Scientist: How does the starting nanobody sit on its target, an acyl-CoA thioester hydrolase from Pseudomonadota?

Target: METLKAVAHPWLCDAMGHMNVRFYTAFFDDASSFFVGGLGGGVDQLADAHLGWADVRHVVEFREEIRSGGLLRVCTRVIKVGRTSLTFQHELTGPCGNLHATMEVVSVMFDLEKRQAVPLPDTIRTAAEHLLSQQVD

Starting nanobody: EVQLVESGGGLVQTGDSLRLSCAASGSTFSSIFTAWFRQAPGKQRELVARVSKNGKTYYADFAKVRFTISRDTAKQTVYLQMSSLRPEDTAVYYCAVFPGLFIYWGQGTQVTVSS

Computed backbone of the complex, before any changes:
């Protein structure tokens, strides 16, 4: 599902006109925020319960350089729904569907007061499991 | 834009039955994942039952025996039949649909079960 649209603005690019790798991660972080927010797990949605996400693993693969001015989108899919964690993958693509990069994220639901992992809330688990069931191939 | 309207809540006695209804507009239930949740005061919202777009149903453990989720595709309505109600079933019951990235909630209907 689409979680971000972006532009490779010239100020994000190096002298060769290619987007710097740090901004790939910035777009993936934005996409993560939209994705978990759509599951009912955004910052404002978790605030009253004193819950938050703690990313514990990122795996980034770079495939194709992004040219200055390029139109970009991120699509996100669920990989695994754990007891306390959610694993999802972002794909950053151009307008013709060419793959620029991917990032796999493992994120843990965290009790911010007790500073420990807790089970995913039912609303988030239900939404994530639904998406996972629809994505199989 | 999906709009959901729950109905059928109320005050009942232990052992009674209720049927909750959720009517949707702007979409088709046959293509949308639909669920019932409930929230008691001071507690987190919890899953009661869900029905997938292909009609498969799933229930929380407390609901498996006493509650039945169903839908009427022609009326774009999902139902929760509740039987053998207990005081611990007292909550606001919410209909939810998951057409994509965002969850859409109804306004909720209060169910109160007295002893």
């Amino acid at each position: 599902m689409e979680t971000l649209k972006a532009v490779a603005h010239p100020w994000l690019c190096d002298a060769m006109g290619h987007m710097n790798v740090r901004f790939y991660t910035a777009f993936f972080d934005d996409a993560s925020s939209f994705f978990v927010g759509g599951l009912g797990g955004g910052v404002d949605q978790l605030a009253d319960a004193h819950l938050g996400w703690a990313d514990v693993r990122h795996v980034v693969e770079f495939r194709e350089e992004i040219r200055s001015g390029g139109l970009l989108r991120v699509c996100t899919r669920v990989i695994k729904v754990g007891r306390t964690s959610l694993t999802f993958q972002h794909e950053l693509t151009g307008p013709c569907g060419n793959l620029h990069a991917t990032m796999e994220v493992v994120s843990v639901m965290f009790d911010l007061e007790k500073r420990q992992a807790v089970p995913l809330p039912d609303t988030i688990r239900t939404a994530a499991e639904h998406l996972l069931s629809q994505q199989v191939d | 834009e999906v709009q959901l309207v729950e109905s059928g809540g109320g005050l009942v006695q232990t052992g009674d039955s209720l049927r909750l209804s959720c009517a949707a507009s702007g979409s088709t239930f046959s293509s949308i994942f639909t669920a019932w949740f409930r929230q008691a005061p001071g507690k987190q919202r919890e899953l009661v039952a869900r029905v997938s777009k292909n009609g498969k149903t799933y229930y929380a453990d407390f609901a498996k025996v006493r509650f039945t989720i169903s839908r009427d595709t022609a009326k774009q309505t999902v139902y929760l039949q509740m039987s053998s109600l207990r005081p611990e079933d007292t909550a606001v019951y919410y209909c939810a649909v998951f057409p994509g990235l965002f969850i859409y909630w109804g306004q909720g209907t209060q169910v109160t079960v007295s002893s």

Colleague: It uses both loops and framework. With each chain numbered sequentially, binder F33 in CDR1 rests against target T126 and H130, and F98 in CDR3 against T126 and A127. Framework residues F37, R45, L47 and W105 gather around D122 and T123 on the same target helix. In CDR3, L101 meets target M1, F35 and G38, and F102 also leans on G38. These structures, and all the effects on binding that follow, are computed predictions rather than measurements.

Scientist: With that as the baseline, what does F33I/L101Y/I103P do?

Colleague: It comes out behind in the prediction. Two contacting side chains change, along with binder I103, which only grazes the target. The design has no reliable pose, and no single substitution can be blamed.

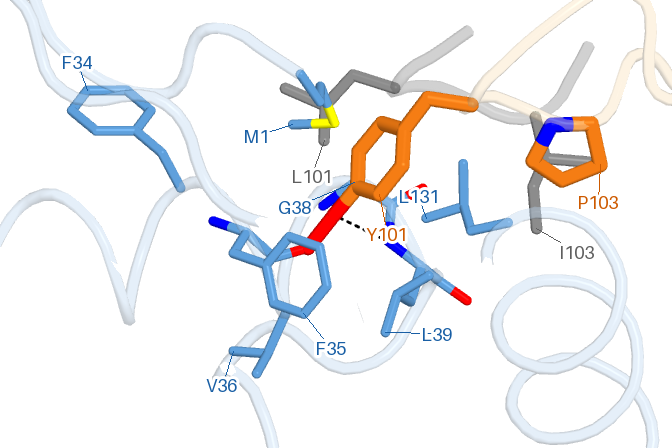
L101Y and I103P near target M1, F35, G38 and L39, with old side chains gray, new ones orange and target residues blue. Throughout, dashed lines are the polar contacts of just the one model drawn; the discussion ignores those that don't recur across predictions.

Scientist: What about F33L/R50Y/L101S?

Colleague: That scores below the baseline. Serine may be too small and polar to replace leucine against target M1 and F35, but two other substitutions come with it, and the new contacts are uncertain.

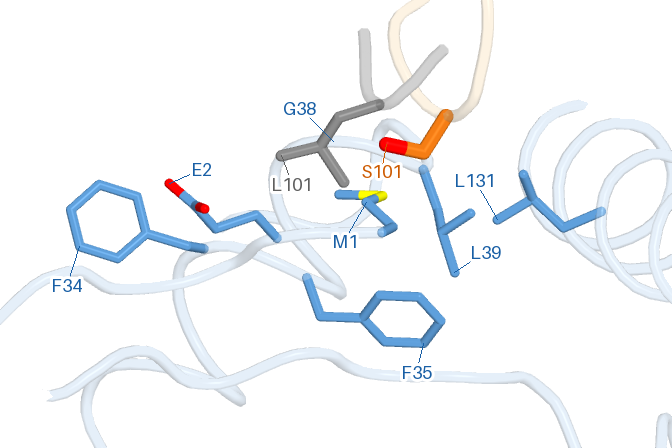
L101S near target M1, F35, G38 and L39.

Scientist: And F98W alone?

Colleague: It falls behind. The larger ring may not fit where phenylalanine meets target T126 and A127, though there is no dependable pose to confirm that.

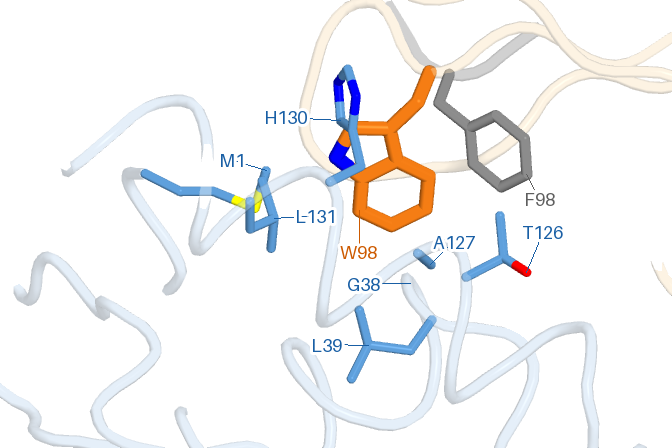
F98W near target T126, A127 and H130.

Scientist: What happens with P99E, in CDR3?

Colleague: It comes out far ahead in the prediction and becomes the baseline. Proline has no consistent target contact, glutamate only brushes target H130, and binder F102 eases off target G38, so these contacts hardly explain the gain. Removing proline's backbone constraint may let the loop settle differently.

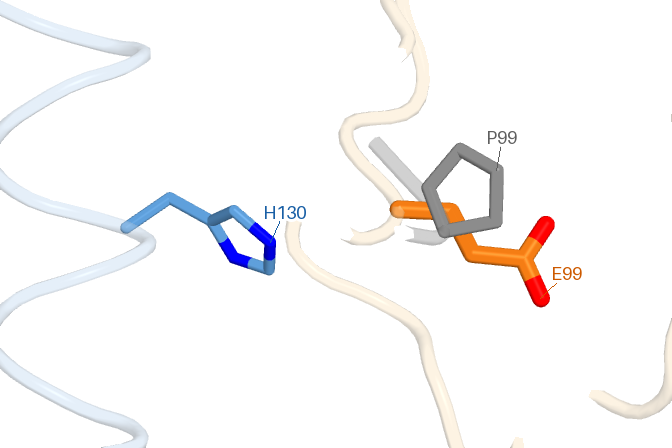
P99E near target H130.

Scientist: On that background, how does F98Y fare?

Colleague: It scores far below the baseline. Either ring lies against target T126, A127 and H130, so the contacts offer no explanation. Perhaps the added hydroxyl is costly to bury.

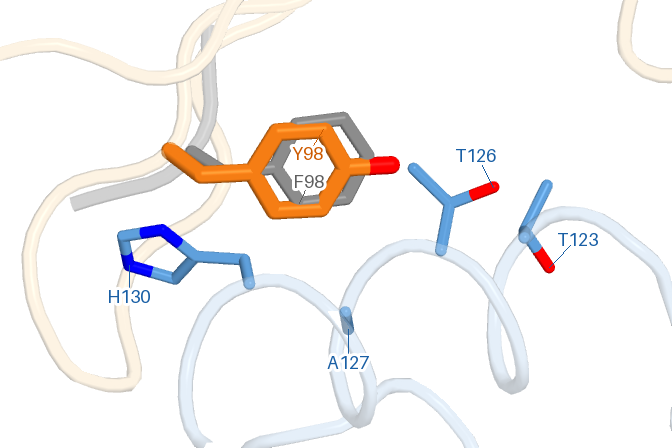
F98Y near target T123, T126, A127 and H130.

Scientist: And F33W/G100T/I103R?

Colleague: That design lands far behind and cannot be placed reliably. In the baseline, the backbone of binder G100 hydrogen-bonds to target H130, which F33 also touches. All three substitutions add bulk, so crowding is plausible, but their effects cannot be separated.

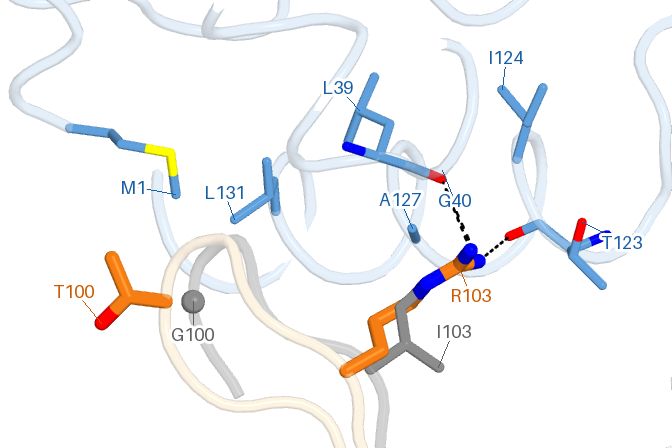
I103R and G100T near target M1, L39, G40 and A127.

Scientist: What does F102N do?

Colleague: It scores above the baseline and is kept alongside P99E. Both side chains only skim target G38, but neighboring binder I103 now settles against target L39. A polar residue may suit a position where a hydrophobic ring has little to cover.

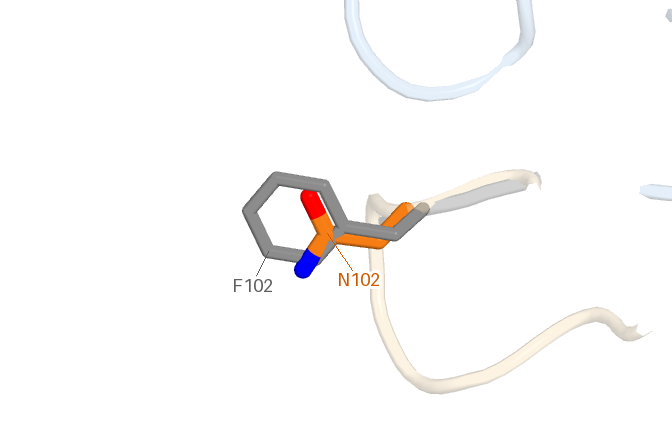
F102N, with no target residue close enough to be drawn.

Scientist: How about I32V/F33L/K53D?

Colleague: It comes out ahead, and all three substitutions join the baseline. V32 just reaches target H130, while L33 retains the contacts with T126 and H130. In CDR2, D53 hydrogen-bonds to target Q134, whose amide suits a carboxylate, whereas lysine has no regular partner.

Elsewhere, the backbone of binder S31 bonds to Q134, F98 gains target T123, and L101 gains target L39. Target H130 loses its packing with F98 and its bond to G100. No one substitution can take the credit.

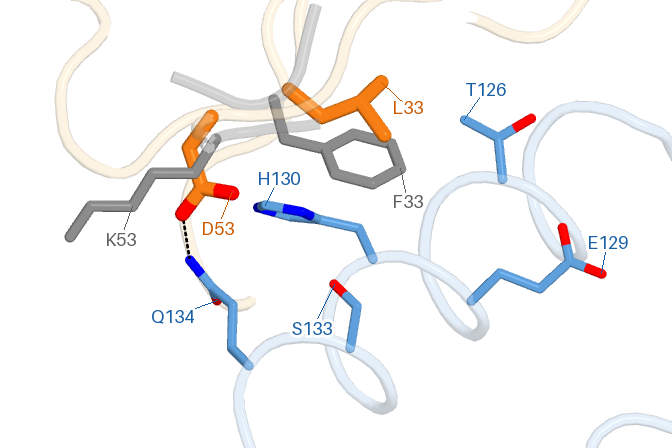
F33L and K53D near target T126, H130 and Q134.

Scientist: What does S31G change in CDR1?

Colleague: It scores about level, so serine stays. The bond to target Q134 comes from the binder's backbone, which probably explains why glycine keeps it. An added backbone bond to target H130 brings no evident benefit.

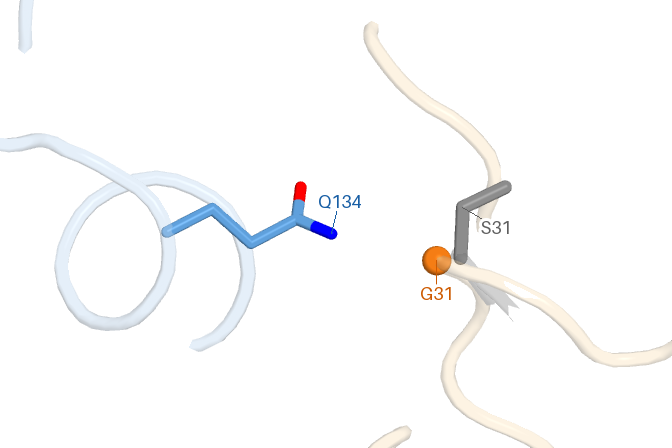
S31G near target Q134.

Scientist: And I103N?

Colleague: It comes out behind. Asparagine trades hydrophobic contact with target L39 for a hydrogen bond to the backbone of target G38. Binder R45 gains target T123 as F98 loses it, and S31 loses its bond to Q134. The new contacts apparently do not repay the losses.

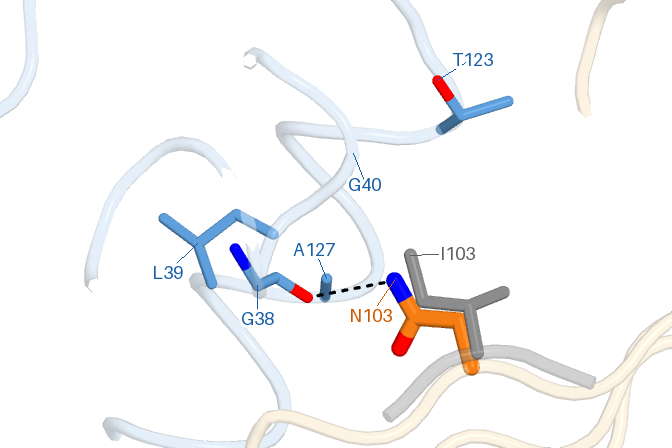
I103N near target G38, L39 and G40.

Scientist: What does L101S do by itself?

Colleague: It scores far below the baseline. Leucine covers target M1, F35, G38 and L39, while serine reaches only M1, suggesting that this greasy patch needs a sizable nonpolar partner. Binder F98 also shifts its packing from target T123 to H130, and S31 lets go of Q134.

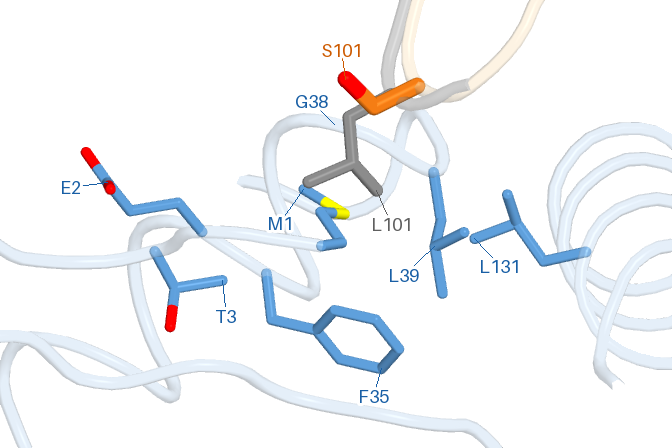
L101S near target M1, F35, G38 and L39.

Scientist: How does F98L compare?

Colleague: It falls far behind. Leucine still touches target T126 and A127, but the contact with T123 and the backbone bond to H130 disappear. Phenylalanine's broad, flat ring probably spans this helix better.

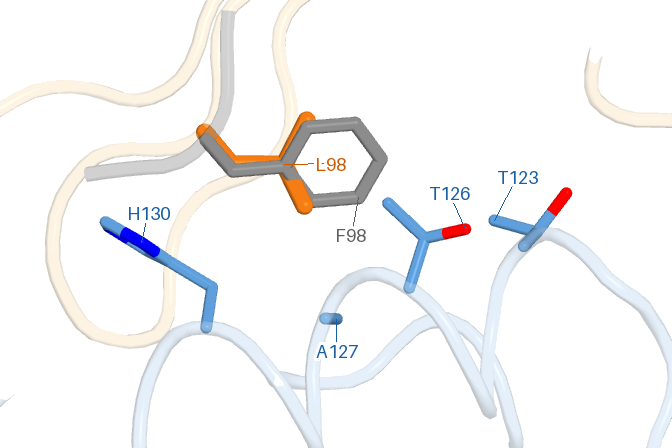
F98L near target T123, T126, A127 and H130.

Scientist: And V32T?

Colleague: The prediction is essentially unchanged, and valine remains. These similarly shaped side chains both only graze target H130, so polarity seems to matter little here.

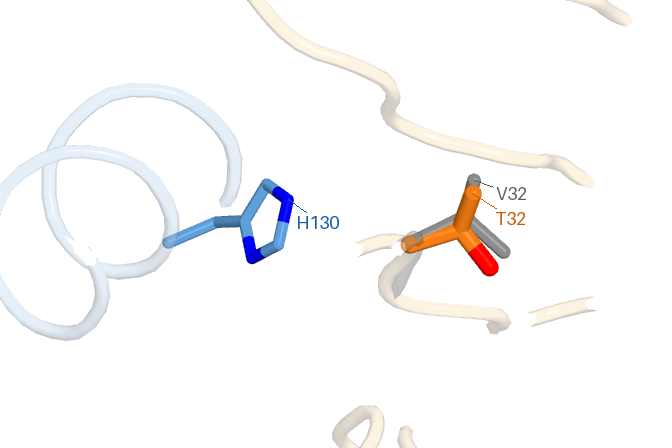
V32T near target H130.

Scientist: What about S30D/S31G/I103T?

Colleague: That design scores below the baseline. Binder position 30 has no lasting contact either way, and the backbone at 31 bonds to target H130 instead of Q134. T103 gives up target L39 and merely brushes G38, while F98 loses target T123. Since S31G alone is neutral, I103T is a reasonable suspect, though it is not isolated.

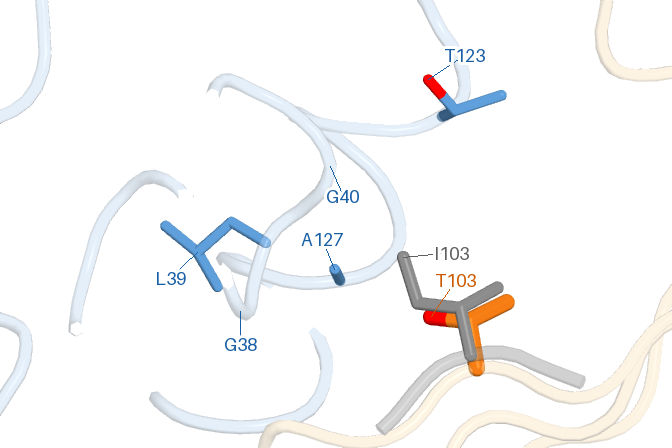
I103T near target G38, L39 and G40.

Scientist: And S31E/F98W/L101Q?

Colleague: It comes out far behind, with no trustworthy pose. It enlarges the ring facing target T126 and A127 and puts a polar group where leucine covers target F35 and L39. Either could hurt, as could the new charge at binder position 31.

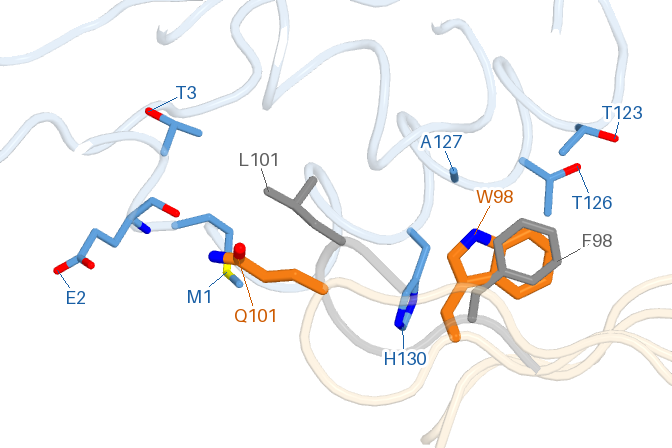
L101Q and F98W, laid onto the earlier design's pose, near target M1, T126, A127 and H130.

Scientist: What does R50K do in CDR2?

Colleague: It roughly ties with the baseline, which keeps arginine. Both form a salt bridge with target E129, so either positive group appears adequate.

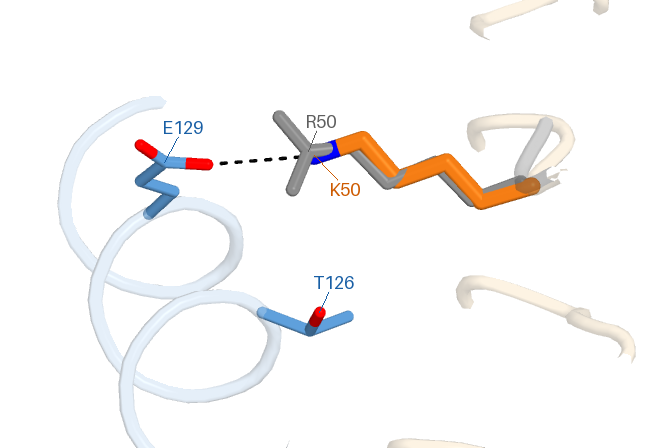
R50K near target T126 and E129.

Scientist: And L33P?

Colleague: It scores far below the baseline. Leucine's contacts with target T126 and H130 vanish, binder S31 loses its bond to Q134, and F98 packs against H130 rather than T123. Proline may both lack the reach and distort the backbone.

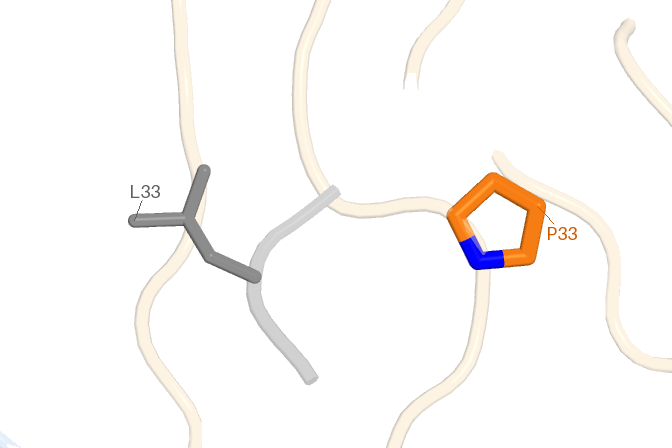
L33P, with the old binder laid onto the new pose and no target residue close enough to be drawn.

Scientist: Which design is best overall?

Colleague: The one carrying I32V/F33L/K53D/P99E/F102N. It comes out far ahead of the start, with a confidently predicted interface.

Its sequence: EVQLVESGGGLVQTGDSLRLSCAASGSTFSSVLTAWFRQAPGKQRELVARVSDNGKTYYADFAKVRFTISRDTAKQTVYLQMSSLRPEDTAVYYCAVFEGLNIYWGQGTQVTVSS

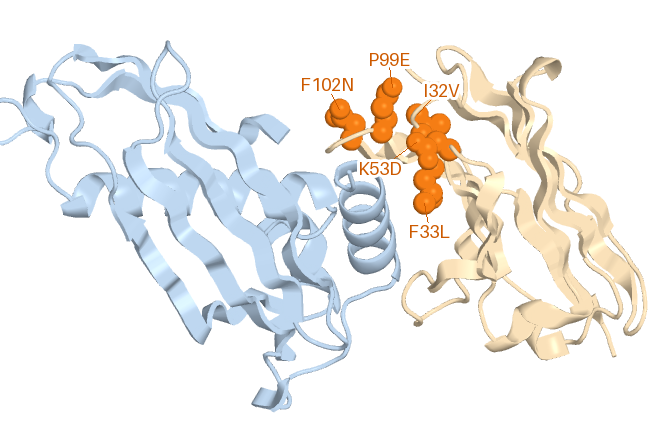
The whole final complex, with the target pale blue, the binder pale orange and side chains that differ from the start as orange spheres.

Scientist: So what does this target want from a binder?

Colleague: The predictions favor nonpolar cover on two surfaces. Along the target helix from D122 to H130, that means phenylalanine at binder position 98 and leucine or phenylalanine at 33, supported by framework F37, L47 and W105. On the patch around target M1, F35 and L39, it means leucine at 101 and isoleucine at 103.

Polar contacts complete the modelled interface: arginine or lysine at binder position 50 pairs with target E129, and D53 and the backbone at 31 bond to target Q134. In CDR3, glutamate is favored over proline at 99 and asparagine over phenylalanine at 102, despite little direct contact.

The predictions argue against tyrosine, tryptophan or leucine at 98, proline at 33, and small polar residues at 101 or 103, even when they offer a new hydrogen bond.